Biochemist: The target is a bacterial NUMOD4 domain-containing protein: MEVKDWENLVLNTEVGSHCFFTLIDDKDISRGYAQIRRAKHFGYNICFTRLYGNKFYFEKIEEGRTQQYINRRK

The starting binder is a nanobody: QVQLVESGGGLVQAGGSLRLSCAASGIISIIALMGWYRQAPGKERELVAGIIIRNGVTYYADSVKGRFTISRDNAKNTVYLQMNSLKPEDTAVYYCAALGEDEEDGGYWGQGTQVTVSS

The two are predicted to dock like this:
């Protein structure tokens, strides 16, 4: 997943919703952790945890400072 | 920082039931998910069932759906796997795992408990 795909996941997931997904490449895993850490810096409360292998759980618990997050997009 | 102790394995006839337990101790606040994995001789370890600690959302492998149930006792930091309608192909060492948020190291694992299902 590219940086934009991670940002769309953060922005478009409804608060209280979750998903399971599989990452194909180890670089995607490292990027995923970095991108979730960035979203948390802008106040998003997110659970992001590895189930096994490349399969992950994502949950959006609380909305963050979305305008500031969007403005630093790039 | 987290220690896991599995129990409840054993020998059971096909069609029978077993209940596995996994007690967690140590720094419990870092645990986001607890789950059960199994490994049969000569096979890769596979995820059987998992539960998200914060909200109780569960995950099951297709091979165990409808037969196995994962549950949690929050007061004891203990996760259970109720295994019903057991088949010989369920024979494996069952491992409990506890996984934290943002952890890249694969989490914490128990020593394993043997489940053997005879025909």
């Amino acid at each position: 997943m590219e940086v934009k795909d991670w940002e769309n996941l953060v922005l478009n997931t409804e608060v209280g919703s979750h998903c399971f997904f599989t990452l194909i490449d180890d670089k995607d895993i490292s990027r995923g952790y970095a991108q979730i850490r960035r979203a948390k810096h802008f106040g998003y409360n997110i659970c992001f945890t590895r189930l096994y292998g490349n399969k992950f759980y994502f949950e959006k618990i609380e909305e963050g400072r979305t305008q500031q997050y969007i403005n630093r997009r790039k | 920082q987290v220690q896991l102790v599995e129990s409840g394995g054993g020998l059971v006839q096909a069609g029978g039931s077993l209940r596995l337990s996994c007690a967690a101790s140590g720094i419990i606040s870092i645990i986001a998910l607890m789950g059960w994995y199994r490994q049969a001789p000569g096979k890769e370890r596979e995820l059987v069932a998992g539960i998200i600690i914060r909200n109780g959302v569960t995950y099951y492998a297709d091979s165990v759906k409808g037969r196995f149930t994962i549950s949690r006792d929050n007061a004891k930091n203990t996760v259970y796997l109720q295994m019903n309608s057991l088949k010989p192909e369920d024979t494996a060492v069952y491992y409990c795992a506890a996984l934290g948020e943002d952890e890249e190291d694969g989490g914490y694992w128990g020593q394993g408990t043997q489940v053997t299902v005879s025909s």

Where do they meet?

Structural biologist: Mostly on the target's strands, around F20, C47 to Y52, and K55 to I61, with helical residues such as K40 alongside. The nanobody uses all three CDRs, plus framework residues Y37 and L47. Numbering is sequential along each chain, not an antibody scheme. Every statement about binding, like every structure, comes from prediction rather than measurement.

Biochemist: What does R54D/T58S do in the binder's CDR2?

Structural biologist: It is computed to be unfavorable, so the starting design stays. R54 forms a salt bridge with target E59 and rests against I61, while T58 only grazes target F20. Aspartate may repel E59, but the new design cannot be placed reliably, and the two changes are not separated.

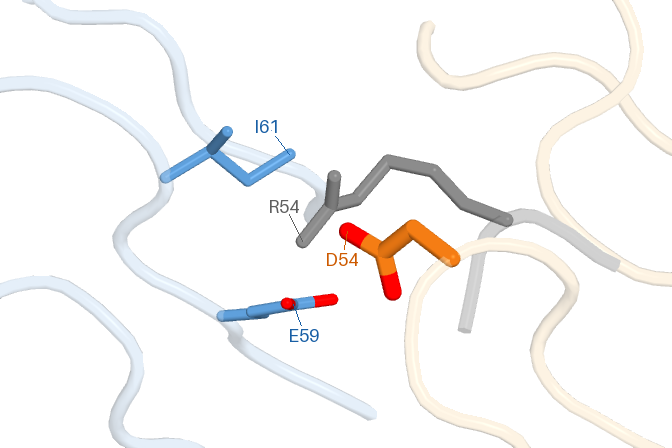
R54D near target E59 and I61, with the old side chain gray, the new one orange and target residues blue. Dashes in these pictures mark polar contacts in a single prediction; a bond that most other predictions lack is treated as absent in the text.

Biochemist: And I52V, in the same loop?

Structural biologist: That is predicted to be neutral and is not kept. Both side chains lie against target Y57, suggesting that isoleucine's extra carbon adds little.

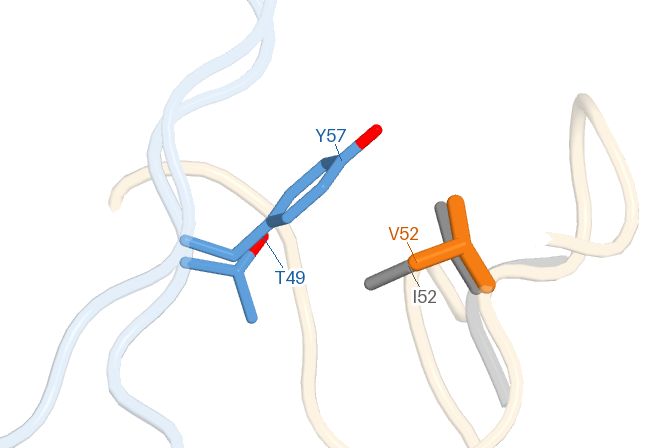
I52V beside target T49 and Y57.

Biochemist: How about A32L/E101D, in CDR1 and CDR3?

Structural biologist: A predicted gain, and both changes carry forward. A32 hardly reaches target T49, whereas leucine packs against C47, T49 and Y57. The shorter acid at 101 keeps the salt bridge to target K40 and adds a hydrogen bond to the F48 backbone. Binder D102 and E104 also pair with target R37. Fuller packing and new polar contacts could both contribute.

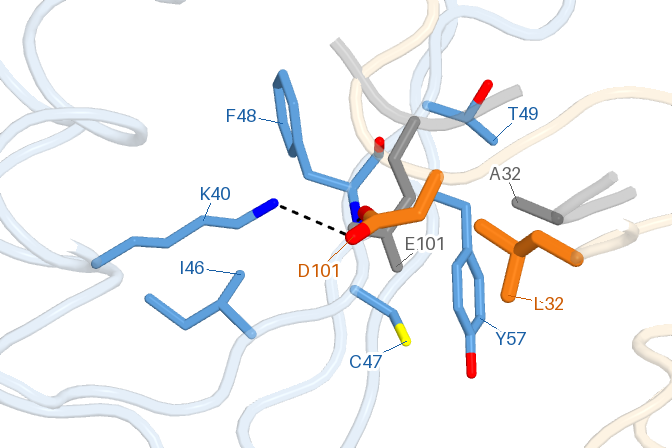
A32L/E101D among target K40, C47, F48, T49 and Y57.

Biochemist: What happens with D102V in CDR3?

Structural biologist: The calculation is indifferent, so D102 stays. Valine preserves the backbone hydrogen bond to target F48 and packs against target Y33, F48 and T49, but the salt bridges from binder positions 102 and 104 to R37 disappear. Nonpolar contact may offset the lost charge pairs.

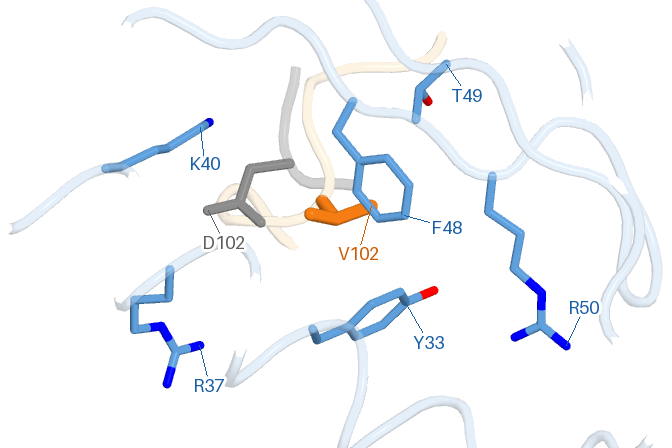
D102V with target Y33, R37, F48 and T49.

Biochemist: And L33F/D102R, across CDR1 and CDR3?

Structural biologist: This design is predicted to bind more tightly and becomes the best design so far. Phenylalanine packs against target L51, which leucine only brushes. R102 loses the aspartate's links to target R37 and F48, and binder D101 and E104 lose contacts too, while binder E103 picks up target S30 and Y33. The benefit could come from the larger ring, the rearranged CDR3 contacts, or both.

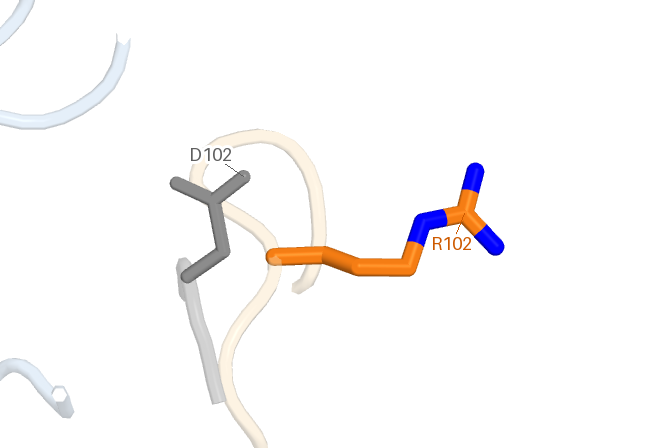
D102R, with the old binder laid onto the new pose.

Biochemist: What about F33L/Y59E, pairing a reversal with a CDR2 change?

Structural biologist: There is no predicted gain or loss, and neither is adopted. Leucine here contacts target T49 and L51. Glutamate retains tyrosine's packing against target F20 and K55, reaches L51, and forms a salt bridge with K55. Either change might mask an effect of the other.

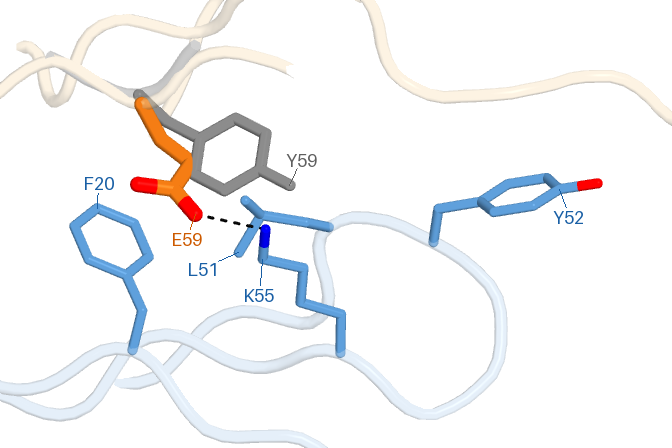
Y59E beside target F20, L51, Y52 and K55.

Biochemist: How does L32I/I52P fare?

Structural biologist: It is computed to be neutral, leaving the best design so far in place. Isoleucine covers target C47 and T49 as leucine does. Proline keeps target Y57 and adds F20, though binder V57 loses F20 and binder N55 loses its bond to target E59. Both positions seem to tolerate other nonpolar shapes.

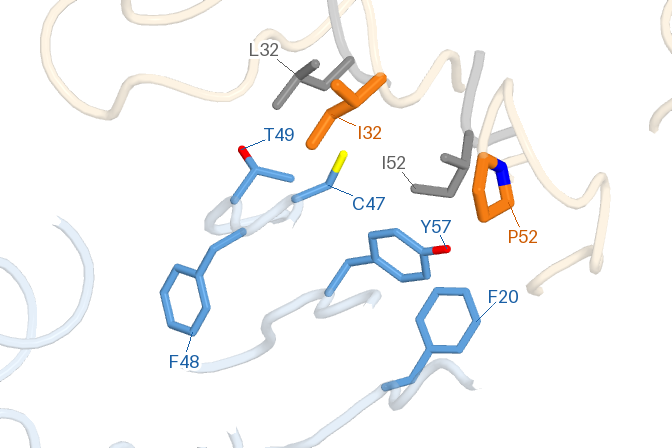
L32I/I52P with target F20, C47, T49 and Y57.

Biochemist: What does L99N do in CDR3?

Structural biologist: It is favored by the calculation and carried forward. Leucine leans on target L51, whereas asparagine hydrogen-bonds to the backbone of target R50. Binder F33 also gains packing against target T49, and binder Y59 against L51. A small amide plausibly suits a spot where the strand's backbone is accessible.

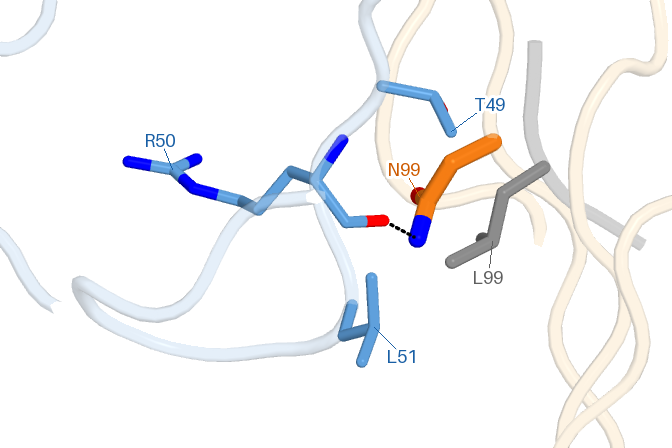
L99N beside target T49, R50 and L51.

Biochemist: And N99R at that same position?

Structural biologist: Predicted binding is about the same, so asparagine remains. Arginine loses the bond to target R50 and only skims T49, R50 and L51. That hydrogen bond alone therefore seems insufficient to explain asparagine's advantage over leucine.

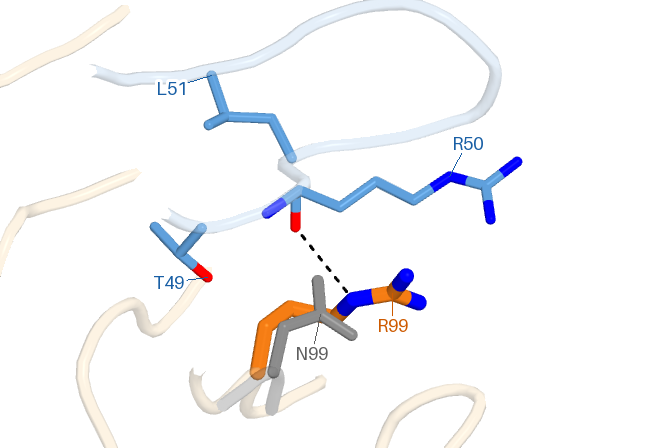
N99R beside target T49, R50 and L51.

Biochemist: What comes of Y59R/G100H, in CDR2 and CDR3?

Structural biologist: A large predicted loss, and both are dropped. Arginine keeps target F20 but gives up tyrosine's contacts with L51 and K55, perhaps repelled by the lysine. Histidine retains glycine's backbone bond to target T49, although its bulk may be awkward there. Binder Y37 and L47 also stop packing against L51. Neither change can be blamed alone.

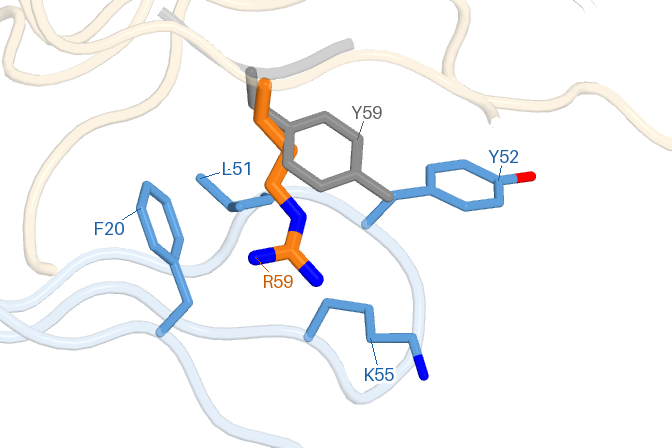
Y59R with target F20, L51, Y52 and K55.

Biochemist: How about I52V/N99D?

Structural biologist: The calculation strongly disfavors it, so it is set aside. Valine still meets target Y57, while aspartate touches target R50 without asparagine's backbone bond. Since I52V alone is neutral in the starting design, suspicion falls on N99D. A carboxylate cannot donate a hydrogen bond and is costly to shield from water, which may explain why it fares differently from arginine.

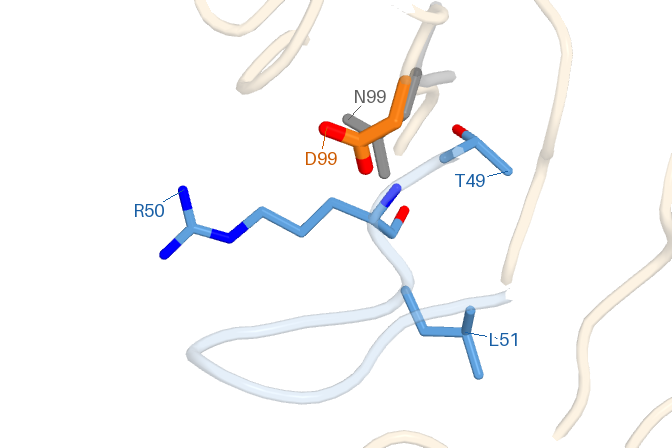
N99D near target T49, R50 and L51.

Biochemist: And F33L/R54K?

Structural biologist: That design is predicted to bind much more weakly and is not kept. Leucine still contacts target T49 and L51, but lysine holds neither arginine's salt bridge to target E59 nor its contact with I61. Framework packing against L51 also goes. With F33L tolerated alongside Y59E, the likelier cause is losing arginine's reach and broad guanidinium group.

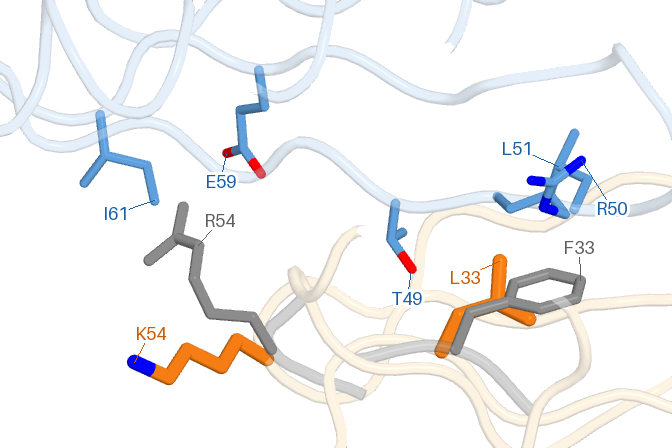
F33L/R54K with target T49, L51, E59 and I61.

Biochemist: What does N55S do in CDR2?

Structural biologist: It is predicted to be deleterious, so N55 stays. Asparagine hydrogen-bonds to target Y57 and E59, while serine reaches only Y57, presumably being too short to span both. Binder F33 and Y37 lose some packing as well.

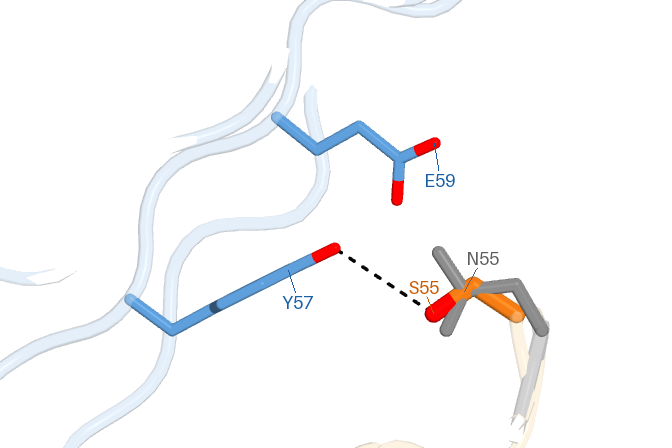
N55S beside target Y57 and E59.

Biochemist: And F33R in CDR1?

Structural biologist: A predicted loss, and phenylalanine is retained. Arginine keeps contact with target L51 and bonds to the R50 and L51 backbone, but no longer packs against T49. Binder N99 loses its own bond to R50, and the framework's packing against L51 disappears. The new bonds apparently do not repay that disruption.

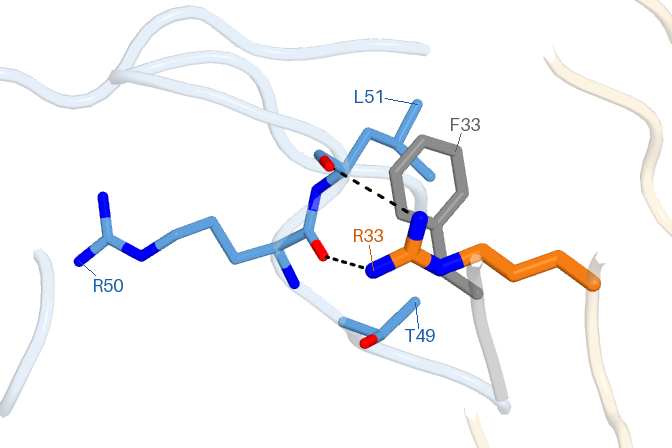
F33R near target T49, R50 and L51.

Biochemist: What about N55Y/R102H?

Structural biologist: The pair is computed to be highly unfavorable and is discarded. Tyrosine trades the hydrogen bonds to target Y57 and E59 for packing against H18 and E59. Histidine settles against target Y33, which arginine scarcely reaches, and makes a backbone bond to F48. The pose shifts, and binder F33, Y37 and L47 lose contacts. Given N55S, the missing amide probably matters, though its share is uncertain.

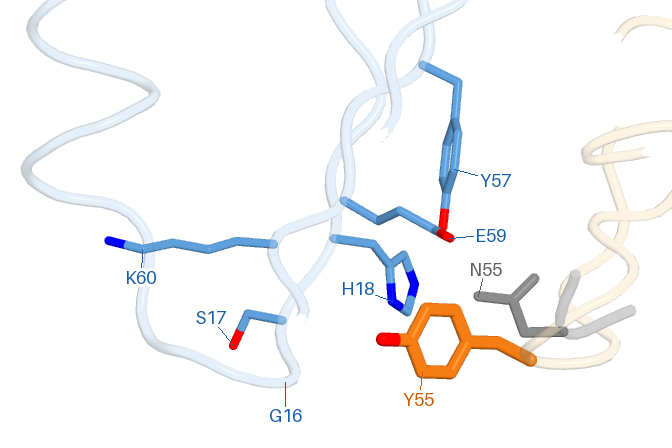
N55Y among target H18, Y57 and E59.

Biochemist: How does Y59D fare?

Structural biologist: It is disfavored by the calculation, so tyrosine stays. Aspartate forms a salt bridge with target K55 and still touches L51, but loses F20, while binder F33, Y37 and L47 shed packing. The longer glutamate keeps F20 in its design, suggesting that charge pairing is insufficient without that reach.

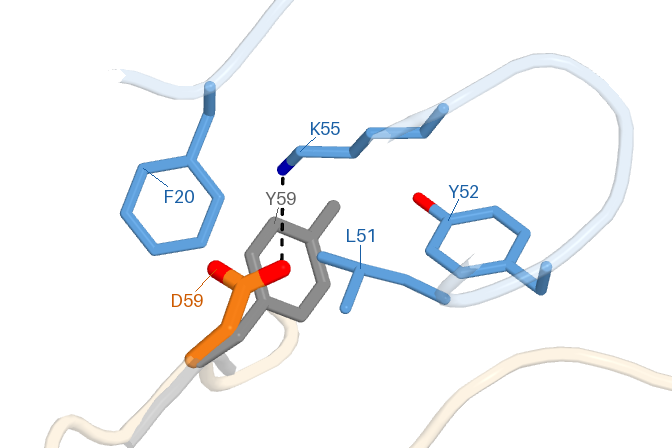
Y59D with target F20, L51, Y52 and K55.

Biochemist: And F33E?

Structural biologist: It brings a large predicted loss and is not adopted. Glutamate keeps the ring's contact with target L51 but not T49, and binder Y37 and L47 no longer pack against L51. As with arginine, a charge seems poorly suited to this nonpolar cluster.

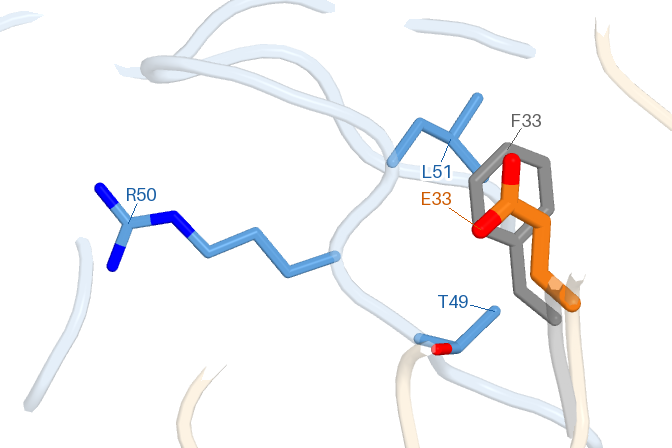
F33E near target T49, R50 and L51.

Biochemist: Which design is best overall?

Structural biologist: The one carrying A32L/L33F/L99N/E101D/D102R, which has a confidently modelled interface and is predicted to bind far more tightly than the start: QVQLVESGGGLVQAGGSLRLSCAASGIISIILFMGWYRQAPGKERELVAGIIIRNGVTYYADSVKGRFTISRDNAKNTVYLQMNSLKPEDTAVYYCAANGDREEDGGYWGQGTQVTVSS

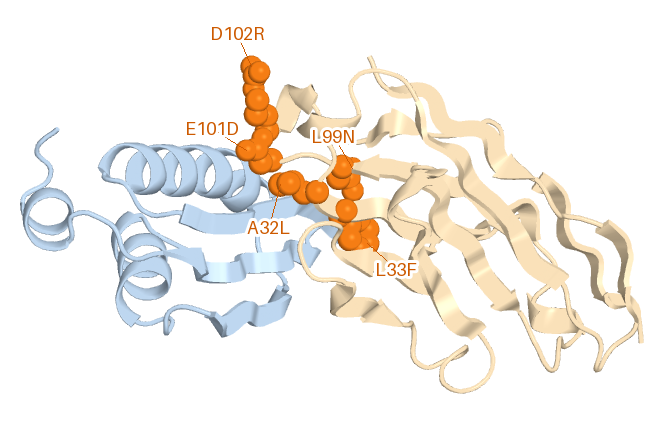
The whole final complex, with the target pale blue, the binder pale orange and side chains that differ from the start as orange spheres.

Biochemist: So what does this target want from a binder?

Structural biologist: The predictions favor nonpolar cover over target C47, T49, L51 and Y52, supplied by binder L32, F33, Y37 and L47. In CDR2, they favor a nonpolar residue at 52 against target Y57, arginine at 54 and asparagine at 55 engaging target E59, and a side chain at 59 spanning target F20, L51 and K55.

In CDR3, they favor asparagine at 99, with arginine tolerated, alongside G100 bonding to target T49, an acid at 101 facing target K40, and E103 against target S30 and Y33. Binder position 102 appears more permissive.

On the binder, the predictions argue against charge at 33, serine at 55 and aspartate at 59. Less directly, because the evidence comes from paired changes, they discourage replacing R54, putting aspartate at 99 or tyrosine at 55, and combining Y59R with G100H.